# Designing a minibinder for a response regulator receiver domain

The target was a response regulator receiver domain-containing protein from Actinomycetes, possibly just one domain of it.

Target sequence: MCGVIRVLVVDDEPDVRDLIVRWLRRDGHDVLASGSGAGALAAVEQHGMPDVALLDVAMPGMDGITLLTELRRRDPGLAAMFVTALWTPADMNRIRETGADHLAKPFTVTVLGHAVRRLAPGAGQ

Starting binder sequence: DDGDLTLEQLRGKRRFFARRLRQFKRENAAFEGTPEYRQRARNYEDIILDIREMEREAREEERRRQ

Structure prediction before any mutation:
Amino acid sequence: MCGVIRVLVVDDEPDVRDLIVRWLRRDGHDVLASGSGAGALAAVEQHGMPDVALLDVAMPGMDGITLLTELRRRDPGLAAMFVTALWTPADMNRIRETGADHLAKPFTVTVLGHAVRRLAPGAGQ
Amino acid sequence: DDGDLTLEQLRGKRRFFARRLRQFKRENAAFEGTPEYRQRARNYEDIILDIREMEREAREEERRRQ
């Protein structure tokens, strides 16, 4: 079972978001992107749930951890990874409590590609 | 192809990451010798190189269309 992975990308920095989207689309993934948590929820309502979510943690308004909680109300097993520049113990604790992994910003296209493949449902490795 | 980034957009993103690399080095100079510092700096450099390759591709595409 293989196929197009739908990836939700949420990051409030356009230059980062656009680059991630380009990288993932060049790998053949279907990408749904937003600059905010509220925008991401609206996009999911309109287009359906993703297979994988890549979520910035520090965003104005709704942060990425709150966003994951909201997304998991619809799909409790949603595969997600936080992408973050934050190193504080408090932020790491909050991330750990979600059970989701994290990826330190900045990251390369190779690291991103491996991470998405690792998270994809039904895709082995 | 209306999904691709233009040459000027790519140049803007390269400049963005170059600024972030400079900022990272300034803010973290005390940690310059650590593996974590070196890896993050290398990651910025690799991203910048990847964008330069995208620019090269975009320049060639523009030349072929003109």

All structures and binding changes described here were computed predictions, and none was observed in an experiment.

## The binder's helices and N-terminal loop

Step 1 made four edits to the starting design, the first incumbent: K13->Q, F17->H, I47->V and D50->H. Binder K13 had formed salt bridges with target D15 and D18, while F17 lay against target V16 and L19, I47 met target P106 and F107, and D50 grazed target W23. Computed binding went down sharply, and the edits were dropped. The variant could not be placed reliably on the target. Losing charge pairing and hydrophobic surface together was a plausible cause, though no edit could be singled out.

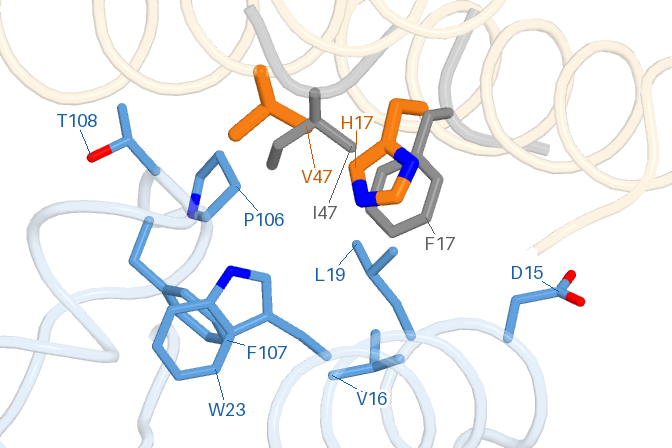
Binder edits I47->V and F17->H near target V16, L19, P106 and F107, with old side chains in gray, new ones in orange and target residues in blue. The close-ups each come from a single predicted structure, whose polar contacts are dashed; the discussion ignores those that don't recur across predictions.

Step 2 combined K13->R, at the lysine paired with target D15 and D18, with Y44->F, at a tyrosine resting on target P106. The pair was predicted to be strongly deleterious and was rejected. No dependable bound structure emerged. Although both edits were conservative, arginine's different geometry or the missing tyrosine hydroxyl may have mattered.

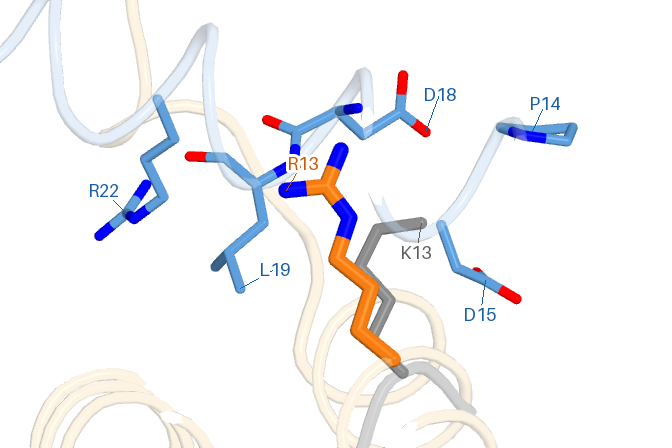
K13->R near target D15 and D18, with the variant laid onto the earlier design's pose.

Step 3 tested M54->Q alone. This helix 2 methionine had leaned on target L19 and R22. Predicted affinity was much lower, so methionine stayed. The variant's placement was uncertain, but the single edit suggested that this patch needed a nonpolar side chain, since glutamine has similar length and ends in a polar amide.

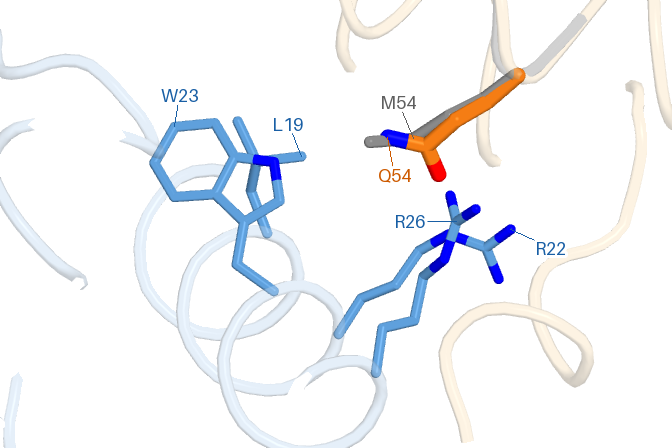
M54->Q near target L19 and R22, with the variant laid onto the earlier design's pose.

Step 4 introduced L5->I and E57->Q. Binder L5, in the N-terminal loop, had touched target R22, whereas E57 had no persistent partner. Computed binding went down, and the incumbent remained. With no trustworthy pose to inspect, either isoleucine's different branching or the loss of a negative charge could have been responsible.

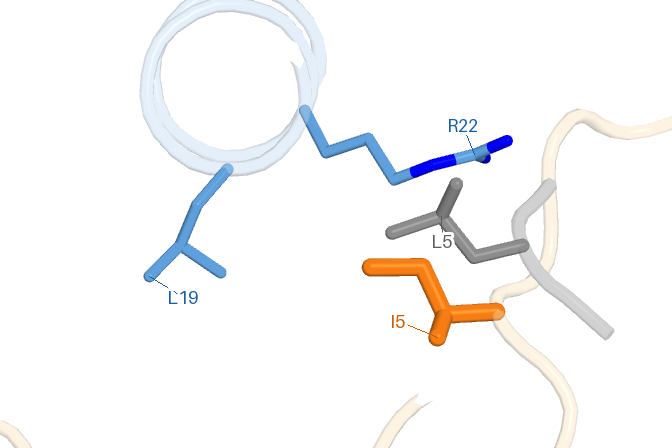
L5->I beside target L19 and R22.

Step 5 changed helix 2 with R40->V, Y44->L, I51->T and E57->R. Binder R40 had contacted target W87 and P106 and hydrogen-bonded to the backbone of target K105. Y44 had also met P106, I51 had brushed target L19, and E57 had no regular contact. The set was predicted to be highly deleterious and was discarded. Its binding mode was unresolved, leaving the cost of each edit unknown.

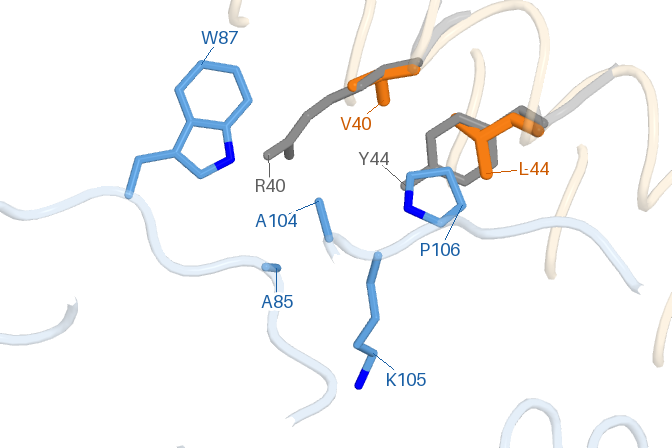
R40->V and Y44->L near target W87, K105 and P106, with the variant laid onto the earlier design's pose.

Step 6 paired K13->I with I47->L, replacing the partner of target D15 and D18 and the side chain against target P106 and F107. Predicted affinity was lower, and neither edit was kept. Again the model gave no reliable complex. Isoleucine cannot form the lysine's salt bridges, but the altered shape at position 47 may also have contributed.

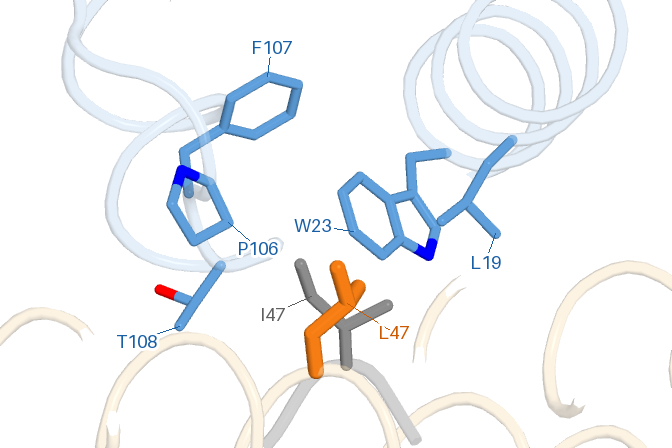
I47->L near target W23, P106 and F107.

## Around target T108, R22 and L19

Step 7 made the single edit D46->E in helix 2, where the aspartate had only skimmed target T108. The edit was predicted to be beneficial, and this variant became the incumbent. E46 now sat against T108. Because the charge was unchanged, the likely advantage was reach: glutamate's extra methylene could close the gap.

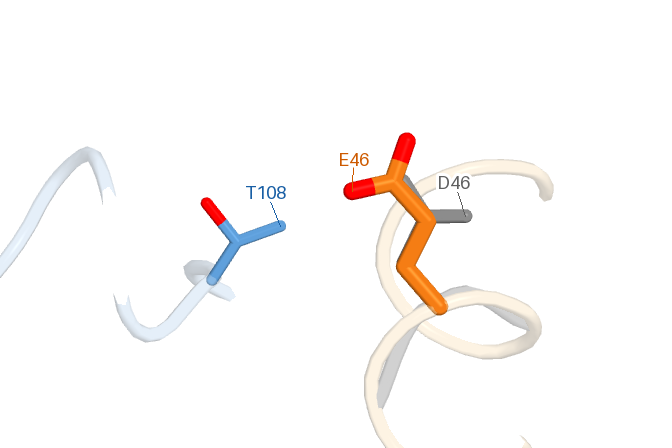
D46->E next to target T108.

Step 8 applied L5->D and E46->D, at binder residues touching target R22 and T108, respectively. Computed binding fell steeply, so the incumbent kept both residues. The variant had no well-defined pose. Reversing step 7 probably explained part of the loss. Aspartate at position 5 might have been expected to suit a nearby arginine, but it also removed leucine's nonpolar surface.

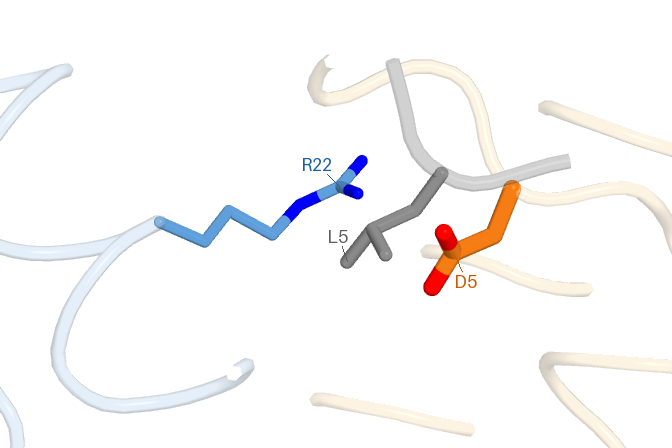
L5->D beside target R22.

Step 9 combined F17->N and I51->L. In the incumbent, F17 covered target V16 and L19, and I51 also bore on L19. Predicted affinity was far lower, and the edits were abandoned. No convincing bound arrangement was found. A small amide seemed a poor substitute for an aromatic ring on this hydrophobic patch, although its effect was not separated from that of I51->L.

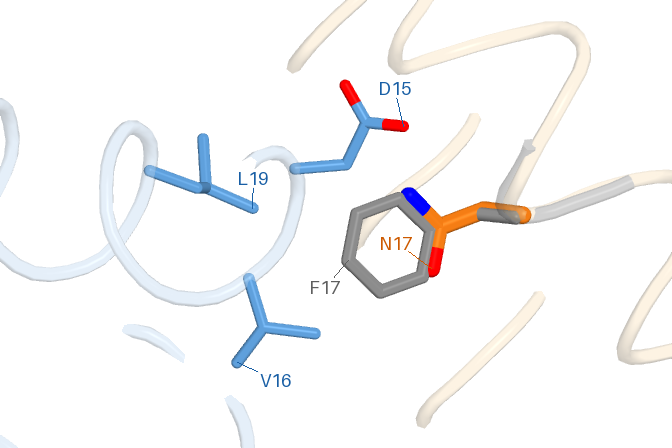
F17->N near target V16 and L19, with the variant laid onto the earlier design's pose.

## The rim near target R22 and P106

Step 10 brought together G3->D, L5->F, L10->A and N43->T. Binder G3 and L10 had no lasting target contacts, and L5 touched target R22. N43 lay against target P106 and T108, with a hydrogen bond to the P106 backbone. Computed binding went up greatly, and all four edits entered the incumbent.

D3 formed a salt bridge with target R25, and F5 spread across target D18, L19 and R22. T43 contacted target P106 and F107 without the old hydrogen bond, while A10 stayed clear of the target. The added charge pair and broad aromatic ring plausibly anchored the binder's loop, but the gain belonged to the set as a whole.

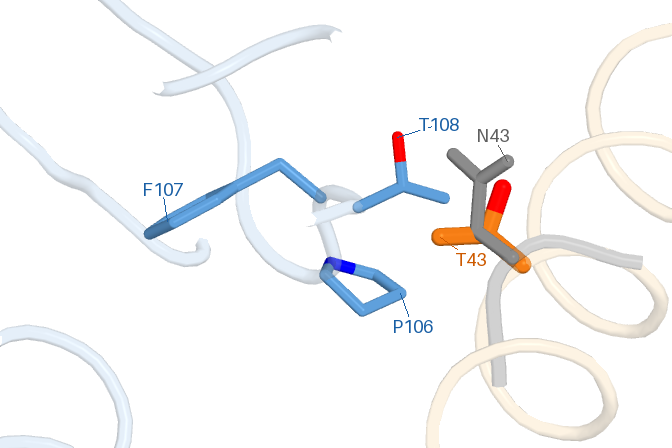
N43->T beside target P106, F107 and T108.

Step 11 tried E36->Y and E57->I. Binder E36 had made glancing contact with target W87, and E57 by now formed a salt bridge with target R22. The pair was predicted to be neutral and was not adopted. Neither new side chain engaged the target consistently, and a salt bridge between binder R20 and target E13 also disappeared. These bridges apparently added little, perhaps because water competes well for charges at an interface's edge.

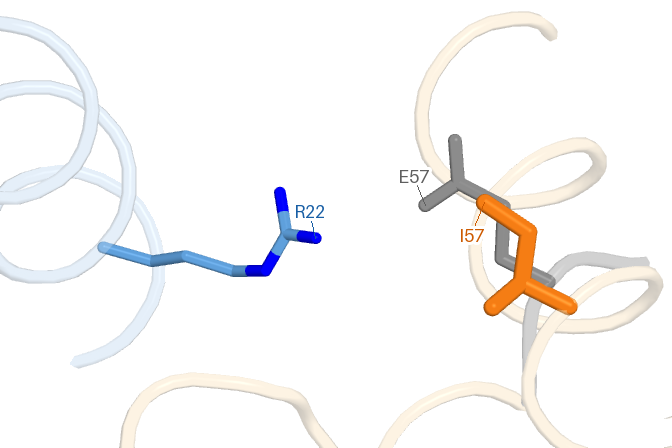
E57->I near target R22.

Step 12 tested L49->A, at a helix 2 position with no sustained target contact. Predicted affinity was about the same, and the incumbent was retained. Alanine made no regular contact either, consistent with a position outside the interface. The bridge from binder R20 to target E13 was again lost at no evident cost.

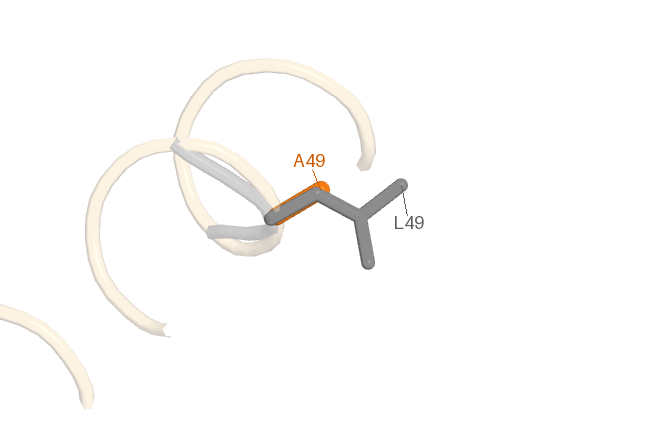
L49->A, with no target residue close enough to be drawn.

Step 13 made D1->S and R40->T. The terminal aspartate had no stable partner, while R40 touched target W87 and hydrogen-bonded to the target K105 backbone. Computed binding went up, making this variant the incumbent. S1 remained unengaged, and T40 settled against target P106. Both of R40's contacts were gone, as was the bridge from binder R20 to target E13. A compact side chain may have fitted the proline at less cost in flexibility, although D1->S could also have helped.

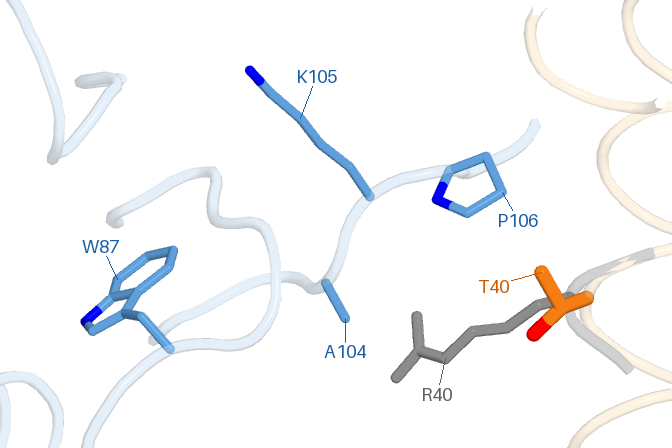
R40->T near target W87, K105 and P106.

Step 14 combined D3->G, F5->L, F17->Y and E62->L. Binder D3 had paired with target R25, F5 had covered target D18, L19 and R22, and F17 had met target V16 and L19. E62 lay outside the interface. The combination was predicted to be severely deleterious and was rejected. G3 only grazed R22, L5 retained just R22, and Y17 kept L19 but lost V16, while L62 found no partner. The loss fitted the idea that the loop served as an anchor, though the added hydroxyl at position 17 may have shared the blame.

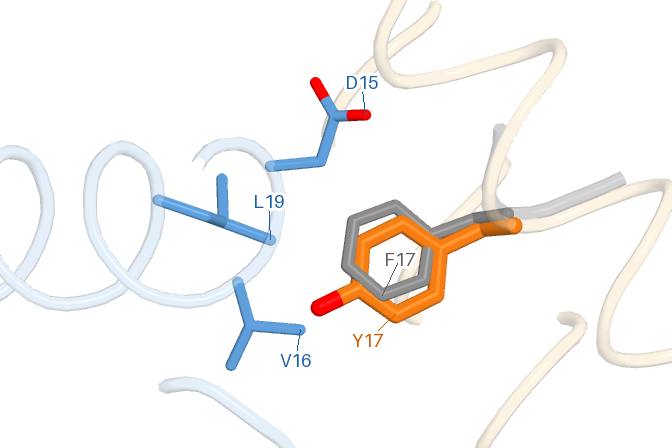
F17->Y near target V16 and L19.

## The beginning of binder helix 1

Step 15 made E8->A, replacing a glutamate that had no persistent contact with the target. Computed binding was essentially unchanged, so the edit was not kept. Alanine also stayed off the target, suggesting that this charge mattered little to recognition.

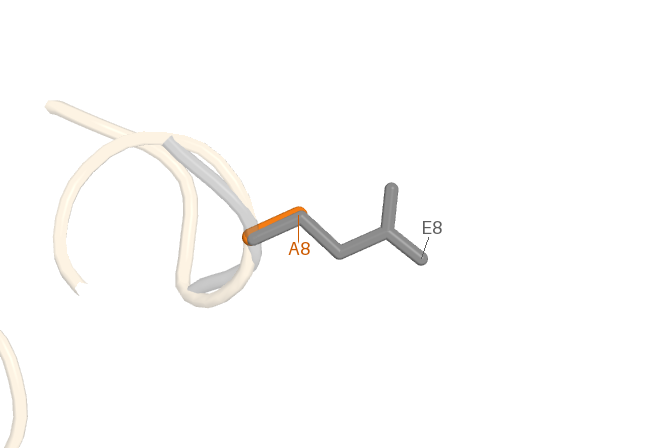
E8->A, with no target residue near enough to be shown.

Step 16 made R11->Q, at another binder position without a regular target partner. The edit was predicted to be neutral, and the incumbent stood. Glutamine gained no stable contact, which probably explained the indifference.

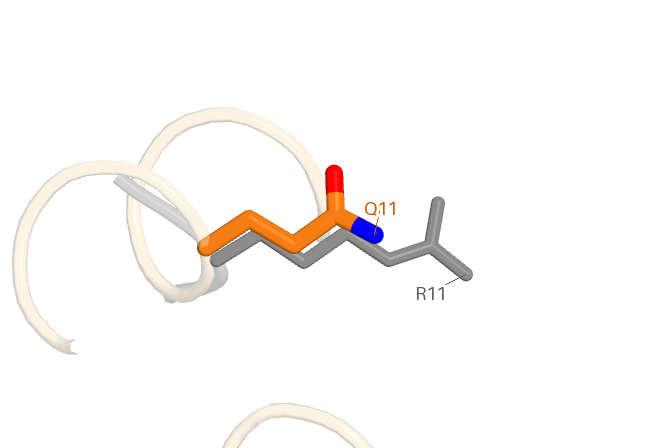
R11->Q, with no target residue within drawing range.

## The whole interface

The best design was the incumbent from step 13, carrying D1->S, G3->D, L5->F, L10->A, R40->T, N43->T and D46->E. Its predicted affinity was far higher than that of the start, and its interface was modelled with confidence.

Final binder sequence: SDDDFTLEQARGKRRFFARRLRQFKRENAAFEGTPEYRQTARTYEEIILDIREMEREAREEERRRQ

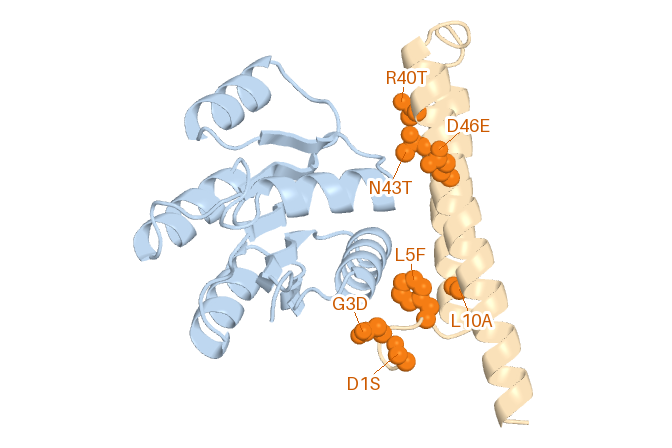
The final complex, with the target in pale blue, the binder in pale orange and the side chains that differ from the start as orange spheres.

The predictions favored nonpolar cover for the target helix bearing V16 and L19, supplied by binder F5, F16, F17, I51 and M54. Methionine at position 54 had the most direct support. Around this patch they favored complementary charges: binder K13 against target D15 and D18, and binder D3 against target R25. Binder D4 also paired with target R22, E57 paired with R22 and R26, and D50 hydrogen-bonded to target W23, though E57 had appeared dispensable in step 11.

At the target's P106–T108 loop, the predictions favored close fit. Compact binder T40 and T43 joined Y44 around P106, I47 lay against target W23 and F107, and E46 supplied the length to reach T108.

The edits to avoid, on this computed evidence, were polar replacements over L19, shortening E46 and stripping the loop of D3 and F5. Every variant that replaced K13, F17, Y44 or I47 also had lower predicted affinity, though always with other edits present. Binder positions 8, 11 and 49 tolerated the substitutions tried and offered no predicted gain.